# Reading a nanobody interface on a Streptomyces CdiI domain, mutation by mutation

A tryptophan, set in a helix with a phenylalanine beside it, was the most distinctive residue of this site. The target was a CdiI immunity protein domain-containing protein from Streptomyces, possibly just one domain of it, and the binder was a 126-residue nanobody. All structures and binding outcomes here are computational predictions, not experimental measurements.

Target sequence: MTAMAVSPATRQLCDAMFPDDEAASVLALLDLYTGAECERVHQAVIRLSGGRLGRLRIWLDEAKRNPETVLWFGESPSDVSQDTHTFGVEFINGFLDRHLDTPAEPTGE

Starting nanobody: QVQLQESGGGLVAAGGSLRLSCAASGNIFKILIMGWYRQAPGKERELVASIFSERYTDYADSVKGRFTISRDNAKNTVYLAMASLKPEDTAVYYCAALALLSTSSSSSRLGLRDYWGQGTQVTVSS

Co-folded model of the target and the binder:
Amino acid sequence: MTAMAVSPATRQLCDAMFPDDEAASVLALLDLYTGAECERVHQAVIRLSGGRLGRLRIWLDEAKRNPETVLWFGESPSDVSQDTHTFGVEFINGFLDRHLDTPAEPTGE
Amino acid sequence: QVQLQESGGGLVAAGGSLRLSCAASGNIFKILIMGWYRQAPGKERELVASIFSERYTDYADSVKGRFTISRDNAKNTVYLAMASLKPEDTAVYYCAALALLSTSSSSSRLGLRDYWGQGTQVTVSS
């Protein structure tokens, strides 16, 4: 059951970040996290995903174990991207993209 | 405060192996990423390998298939197993970590900081 209880603000963010034909998948993934600060975590992982479902799944998995970390990154991205941080959101997402792209081969086969 | 201590560097013949260790100590709440960088003479520092969330690893193209990063969560220690070493792997290797610190106030504020070790020399003779 569902993330159909997502607030209008969360739904608006999903619509802005993901194509219309992915809306059901996004809502199903958000339902994987029902823990503390649920709406804040949902909004944070949507922001962190940058509109990629694969990233969204991994950030939600991280939120189950470390919701505080996800909130830190998703609610304060400028602090993480400061020059004093070697490992910021862009580094992590680049790493995740490479991980996600390795098995996906658009061969038509 | 967090301290990172590297060990395991040294002189090795080409084709040989080394295992680097980096132990983290201090008032650590959580370590999110650990990784290894290296800097060869006259070159910029480069990322060699990293491990995120204890399960996702990444490697520089120049070391894929030869180096393996791993982590022992109980010891807050990251390892770099280096095999098939080449003279171009000669560099000072630095451990780096992104960590959340414990706070004495137990507040909802957690500090996220980068930490670096002092470096360990790896020299691969031809």
């Amino acid at each position: 059951m569902t993330a159909m209880a997502v607030s209008p603000a969360t739904r608006q963010l999903c619509d802005a970040m993901f194509p219309d034909d992915e809306a059901a998948s996004v809502l199903a993934l958000l339902d994987l996290y029902t823990g503390a600060e649920c709406e804040r975590v949902h909004q944070a992982v949507i922001r962190l995903s940058g509109g990629r479902l694969g990233r969204l799944r991994i950030w939600l998995d991280e939120a189950k174990r470390n919701p505080e970390t996800v909130l830190w990154f998703g609610e304060s991205p400028s602090d993480v991207s400061q020059d004093t941080h070697t490992f910021g959101v862009e580094f992590i997402n680049g790493f995740l993209d490479r991980h996600l792209d390795t098995p996906a081969e658009p061969t038509g086969e | 405060q967090v301290q990172l201590q590297e060990s395991g560097g040294g002189l090795v013949a080409a084709g040989g192996s080394l295992r680097l260790s980096c132990a983290a100590s201090g008032n650590i709440f959580k370590i999110l990423i650990m990784g290894w960088y290296r800097q060869a003479p006259g070159k910029e520092r480069e990322l060699v390998a990293s491990i995120f969330s204890e399960r996702y690893t990444d490697y520089a193209d120049s070391v894929k298939g030869r180096f393996t990063i791993s982590r022992d969560n109980a010891k807050n220690t990251v390892y770099l197993a280096m095999a098939s070493l080449k003279p171009e792997d000669t560099a000072v290797y630095y451990c780096a970590a992104l960590a959340l610190l414990s706070t004495s106030s137990s507040s909802s504020r957690l500090g996220l900081r980068d930490y670096w070790g002092q470096g360990t020399q790896v020299t691969v003779s031809s």

Numbering runs sequentially along each chain, without an antibody scheme. The site was mostly helical, with Trp72, Phe73 and other hydrophobic residues alongside polar ones such as Glu62 and Arg65. Each variant was built on and compared with the reference, meaning the best design up to that point. Mutated residues always belong to the nanobody.

## Asp58 to Glu

Asp58 to Glu scored below the starting design. In CDR2, the aspartate had rested against the target's Phe95 and formed a salt bridge with Arg98. The variant could not be placed confidently on the target. Glutamate keeps the charge but adds a methylene, so the extra reach may have been the problem.

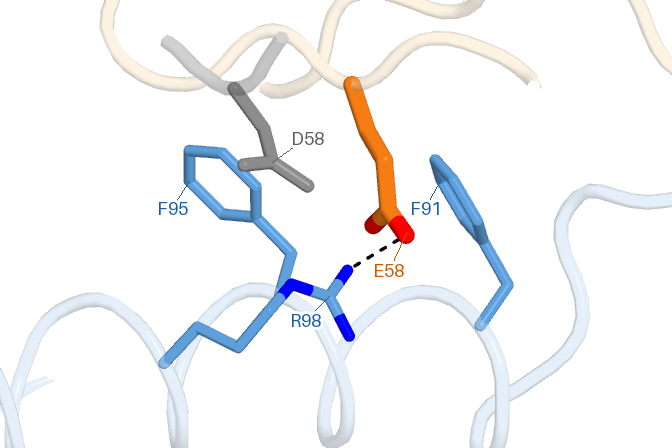
Asp58 to Glu near the target's Phe91, Phe95 and Arg98, with the old side chain gray, the new one orange and target residues blue. Throughout, dashed lines are the polar contacts of just the one model drawn; some don't hold up in repeat predictions, and the text doesn't count them.

## Ile33 to Ala, Ser53 to Arg

The calculation disfavored Ile33 to Ala with Ser53 to Arg, and gave no dependable pose. Ile33 in CDR1 had touched the target's Phe87, Phe91 and Ile92, while Ser53 in CDR2 hydrogen-bonded to Glu62 and Arg65. Lost hydrophobic bulk or a large cation beside Arg65 could each have been responsible.

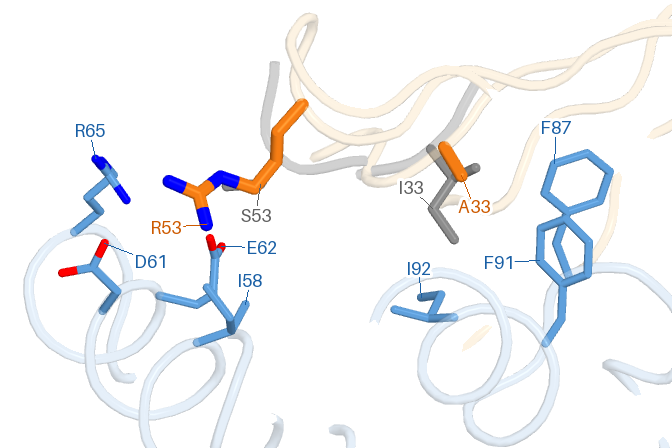
Ile33 to Ala and Ser53 to Arg, with the target's Glu62, Arg65, Phe87, Phe91 and Ile92.

## Ile33 to Phe, Phe52 to Val, Ser53 to Asp

Combining Ile33 to Phe, Phe52 to Val and Ser53 to Asp ranked lower, with an uncertain binding geometry. Phe52 in CDR2 had lain against the target's Trp59, Glu62, Ile92, Phe95 and Leu96, a patch that valine would probably underfill. Crowding at position 33 or an acid near Glu62 may also have contributed.

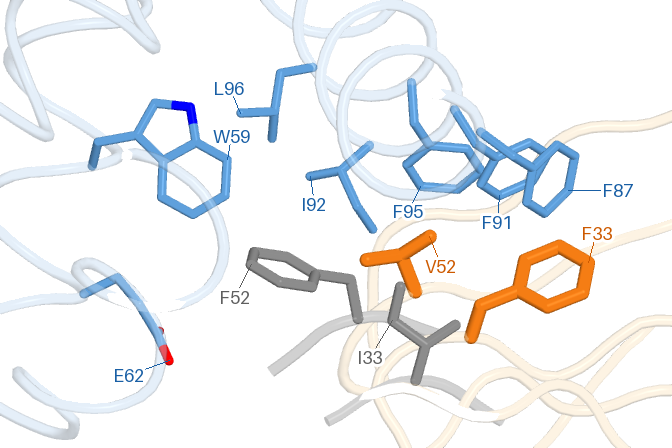
Ile33 to Phe and Phe52 to Val among the target's Trp59, Phe87, Phe91, Ile92, Phe95 and Leu96.

## Leu98 to Val

Leu98 to Val was predicted to be damaging. This CDR3 leucine had contacted the target's Phe87, and without it no reliable complex emerged. Valine is shorter and branches closer to the backbone, which may have suited the aromatic surface less well.

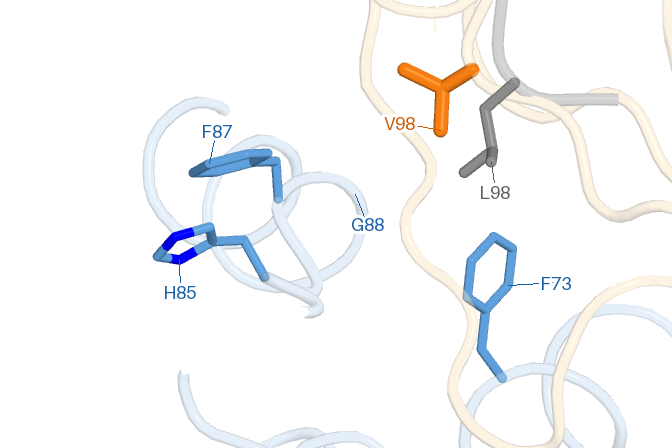
Leu98 to Val near the target's Phe73, His85, Phe87 and Gly88.

## Leu32 to Lys, Ser53 to Pro, Asp114 to Glu

Leu32 to Lys, Ser53 to Pro and Asp114 to Glu together scored below the reference and left the pose unresolved. Leu32 in CDR1 had covered the target's Thr69 and Phe73, an awkward setting for a charge. Proline removed the hydroxyl of Ser53, and glutamate lengthened a CDR3 residue that had touched the target's His85 and hydrogen-bonded to Thr86. The effects could not be separated.

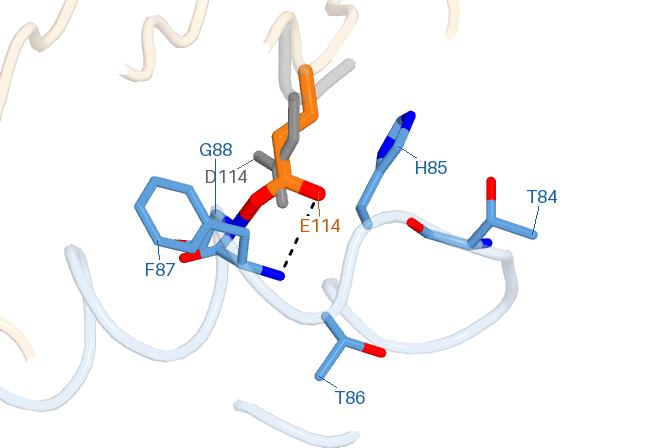
Asp114 to Glu beside the target's Thr84, His85, Thr86 and Phe87.

## Ile33 to Asn, Ser50 to Arg

Ile33 to Asn plus Ser50 to Arg was expected to reduce affinity. No trustworthy pose was obtained. Ser50 in CDR2 had only grazed the target's Phe91, which Ile33 also contacted, so both mutations put strongly polar groups near an aromatic patch that probably preferred hydrocarbon.

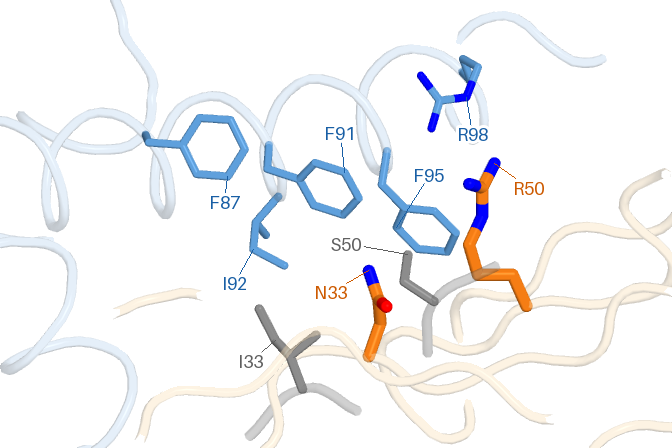
Ile33 to Asn and Ser50 to Arg near the target's Phe87, Phe91, Ile92 and Phe95.

## Lys30 to Asn, Leu32 to Ile

Lys30 to Asn with Leu32 to Ile ranked higher, and this CDR1 pair was carried forward. Lys30 had hydrogen-bonded to the target's Asn66. The asparagine still touched that residue but bonded to Glu62 and Thr69, as a short amide that both donates and accepts can do.

Ile32 kept the target's Phe73 and reached Ile92, which the nanobody's Ile33 gave up. In CDR3, Leu100 gained contact with the target's Thr69, and Leu110 with Trp72. The fit seemed to improve across loops, though neither mutation could be credited alone.

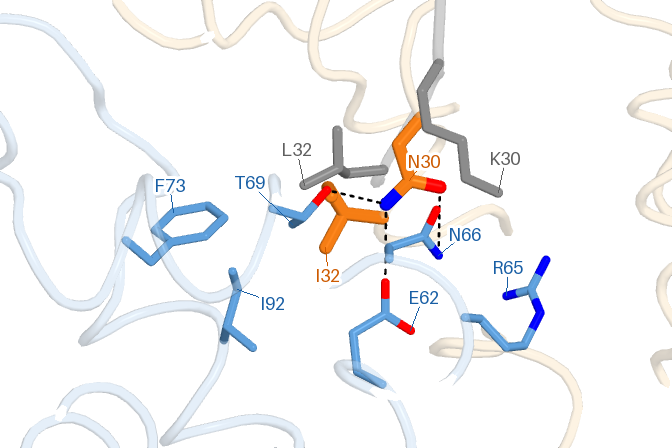
Lys30 to Asn and Leu32 to Ile, with the target's Glu62, Asn66, Thr69, Phe73 and Ile92.

## Glu54 to Gly

Glu54 to Gly scored far above the reference and replaced it. This CDR2 glutamate had formed a salt bridge with the target's Arg65 in the starting design, but by now merely leaned against it. Glycine made no lasting contact.

The gains appeared in CDR3, where Arg109 formed a salt bridge with the target's Asp79 and the Leu110 backbone hydrogen-bonded to Trp72. Glycine may have relaxed the CDR2 turn and let the nanobody settle, but the local contacts did not explain so large a change.

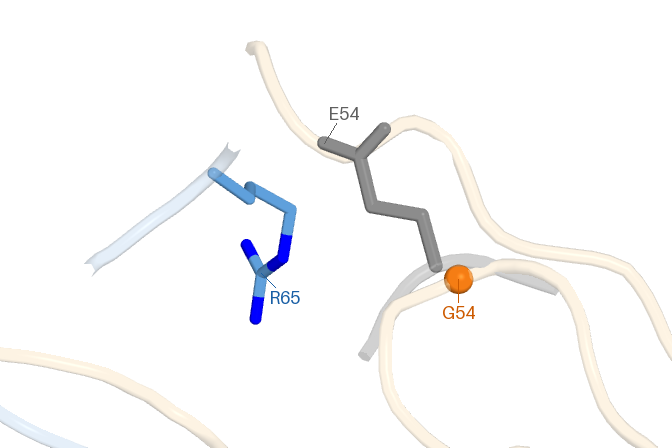
Glu54 to Gly beside the target's Arg65.

## Ile33 to Leu, Tyr56 to Ile

The calculation strongly disfavored Ile33 to Leu with Tyr56 to Ile. Leu33 kept the target's Phe91 and Phe95, the current partners of Ile33. At position 56 in CDR2, isoleucine retained Ile58 and His99 and added Phe95, but lost the tyrosine's hydrogen bond to Asp61. That plausibly mattered, although the nanobody's Phe52, Leu98 and Arg109 lost contacts too.

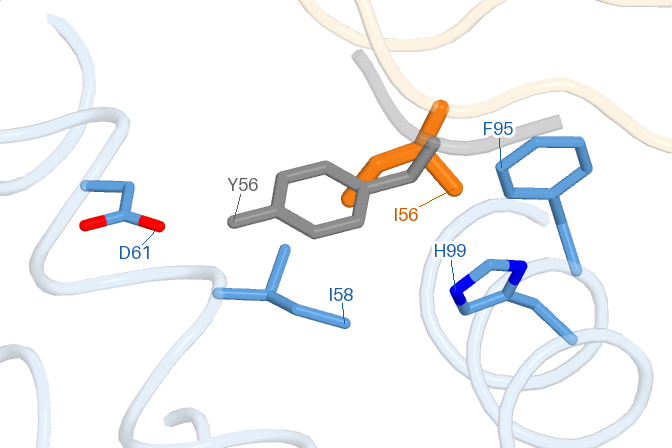
Tyr56 to Ile among the target's Ile58, Asp61, Phe95 and His99.

## Leu100 to Trp

Leu100 to Trp ranked lower. The leucine had sat against the target's Thr69 and Trp72. Tryptophan kept both, reached Glu68 and hydrogen-bonded to Thr69, but the pose shifted and the nanobody's Asn30 traded its bonds to Glu62 and Arg65 for one to Asn66. Accommodating the larger ring apparently cost more in CDR1 than it returned locally.

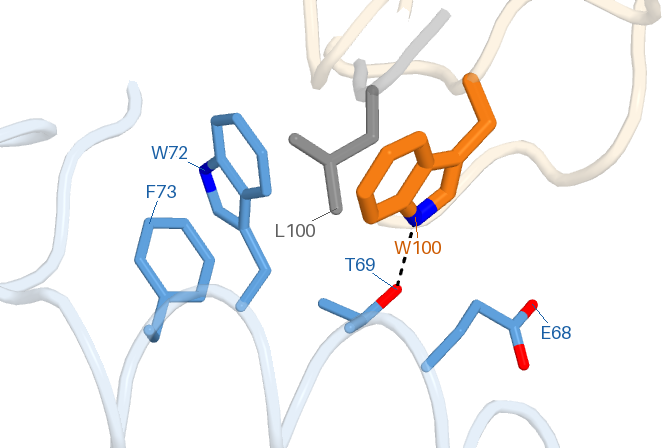
Leu100 to Trp against the target's Glu68, Thr69, Trp72 and Phe73.

## Ile31 to Phe, Tyr56 to Phe

Ile31 to Phe with Tyr56 to Phe was predicted to be severely damaging, and no credible pose remained. Ile31 in CDR1 had hydrogen-bonded through its backbone to the target's Arg65, an arrangement a bulkier side chain might disturb. Phe56 lacked the hydroxyl for bonding to Asp61. Either mutation could have caused the drop.

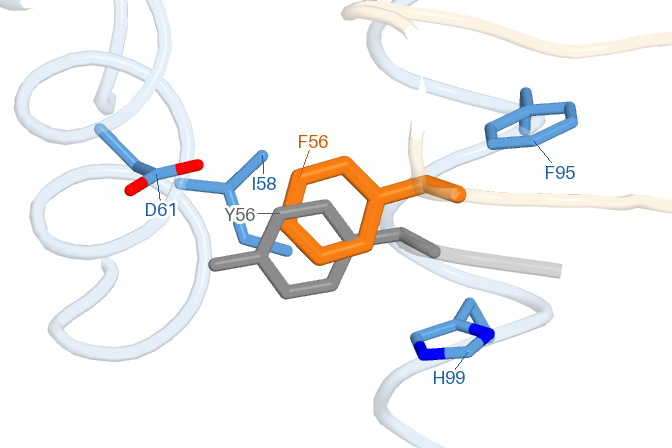
Tyr56 to Phe near the target's Ile58, Asp61, Phe95 and His99.

## Leu112 to Phe

On its own, Leu112 to Phe scored far below the reference. The CDR3 leucine had nestled against the target's Trp72 and Phe73, and phenylalanine kept these and added Thr69. However, the nanobody's Ile32 lost Thr69, Phe29 lost Asn66, and Asn30 lost its bond to Arg65. Despite some new contacts elsewhere, the ring seemed to intrude on surface that CDR1 had been using.

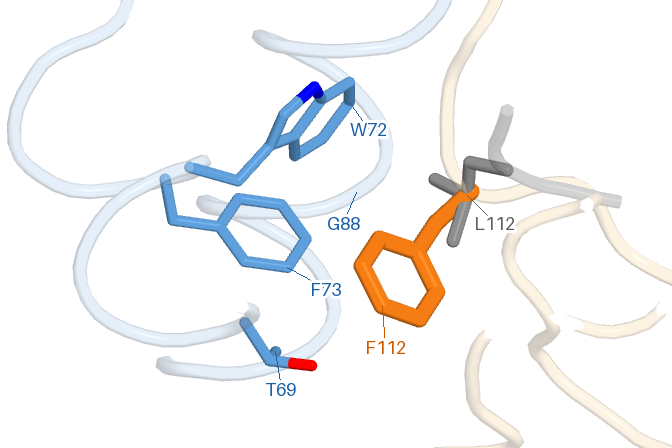
Leu112 to Phe beside the target's Thr69, Trp72 and Phe73.

## Ser102 to Arg, Ser106 to Gly, Gly111 to Val

The CDR3 set of Ser102 to Arg, Ser106 to Gly and Gly111 to Val was disfavored. None of the original residues had held a stable target contact, and only Arg102 gained one, a salt bridge to Glu68. Meanwhile the nanobody's Arg109 lost Asp79 and Ile33 lost Phe95, so a changed loop shape may have outweighed the new ion pair.

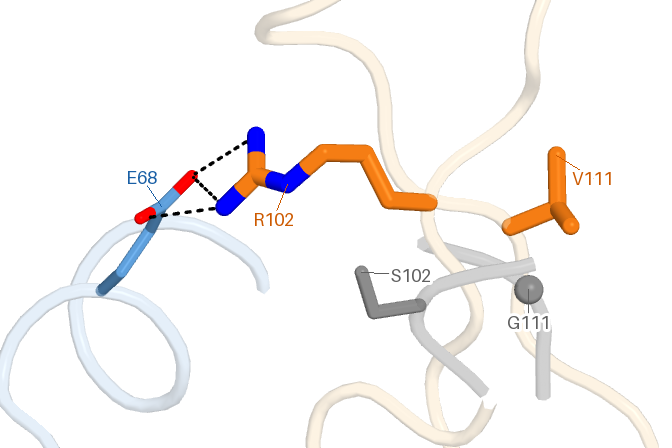
Ser102 to Arg and Gly111 to Val, with the target's Glu68.

## Tyr56 to Trp, Leu98 to Ile, Leu112 to Lys

A variant carrying Tyr56 to Trp, Leu98 to Ile and Leu112 to Lys ranked far lower. Trp56 touched the target's Asp61 without hydrogen-bonding to it, position 98 switched from Phe91 to Phe87, and Lys112 kept Trp72 but lost Phe73. The pose moved, bringing the nanobody's Arg55 near the like charge of Arg65 and weakening the CDR1 network. No single cause stood out.

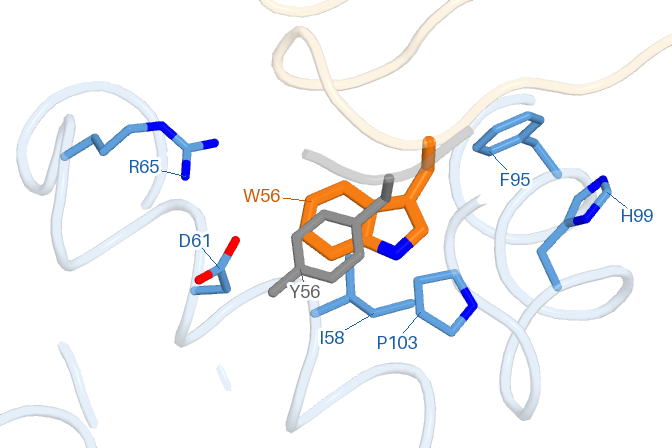
Tyr56 to Trp near the target's Ile58, Asp61, Arg65, Phe95 and His99.

## Arg55 to Lys, Asp58 to Asn, Gly111 to Val

Arg55 to Lys, Asp58 to Asn and Gly111 to Val were together expected to enhance affinity, and all were retained. Lys55 in CDR2 preserved the salt bridge to the target's Asp61, while Val111 made no persistent contact. Asn58 gave up the salt bridge to Arg98 but stayed against it and hydrogen-bonded to the backbone of Phe95 and His99.

Unlike the glutamate tried earlier, asparagine keeps aspartate's length and adds a hydrogen-bond donor. That was a plausible source of the gain, though it was never tested alone.

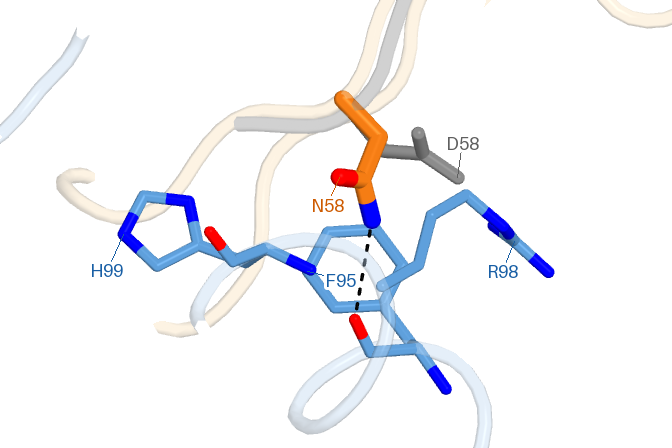
Asp58 to Asn beside the target's Phe95, Arg98 and His99.

## Leu110 to Phe

Leu110 to Phe was predicted to be tolerated, scoring about level with the reference, and was not adopted. Phenylalanine still touched the target's Trp72 and added Glu68, which also formed a salt bridge with the nanobody's Arg109. The backbone hydrogen bond to Trp72 disappeared, so gains and losses may have cancelled.

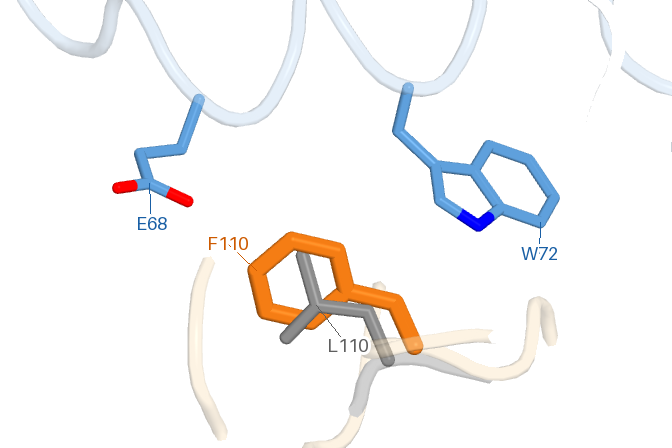
Leu110 to Phe with the target's Glu68 and Trp72.

## The resulting design and the target's preferences

The best design overall carried Lys30 to Asn, Leu32 to Ile, Glu54 to Gly, Arg55 to Lys, Asp58 to Asn and Gly111 to Val. It ranked far higher than the start and had a confidently predicted interface.

Final nanobody: QVQLQESGGGLVAAGGSLRLSCAASGNIFNIIIMGWYRQAPGKERELVASIFSGKYTNYADSVKGRFTISRDNAKNTVYLAMASLKPEDTAVYYCAALALLSTSSSSSRLVLRDYWGQGTQVTVSS

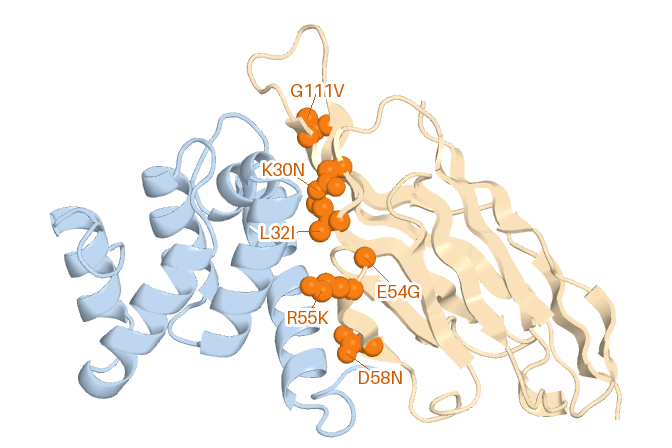
The final complex, with the target pale blue, the nanobody pale orange and side chains that differ from the start as orange spheres.

The predictions favored aliphatic side chains against the target's aromatic surface. The nanobody's Leu100, Leu110 and Leu112 surrounded Trp72, while Ile32, Ile33 and Leu98 covered Phe73, Phe91, Ile92 and Phe95 between them. The nanobody's own aromatics sat in CDR2, with Phe52 in the patch around the target's Trp59 and Tyr56 bonding to Asp61. Every variant replacing Ile33, Phe52, Ser53 or Tyr56 fared worse, although always with other mutations present.

For the polar parts of the site, the favored design used short hydrogen-bonding residues: Asn30 and Ser53 at the target's Glu62 and Arg65, and Asn58 at the backbone of Phe95 and His99. It also had a cation at position 55 facing Asp61, and glycine at 54, the only mutation favored in isolation.

The calculations argued against lengthening Asp58 to Glu, shortening Leu98 to Val, and placing rings at 100 or 112, whereas position 110 accepted one. Above all, they disfavored added local contact that came at the expense of CDR1's hydrogen bonds to the target.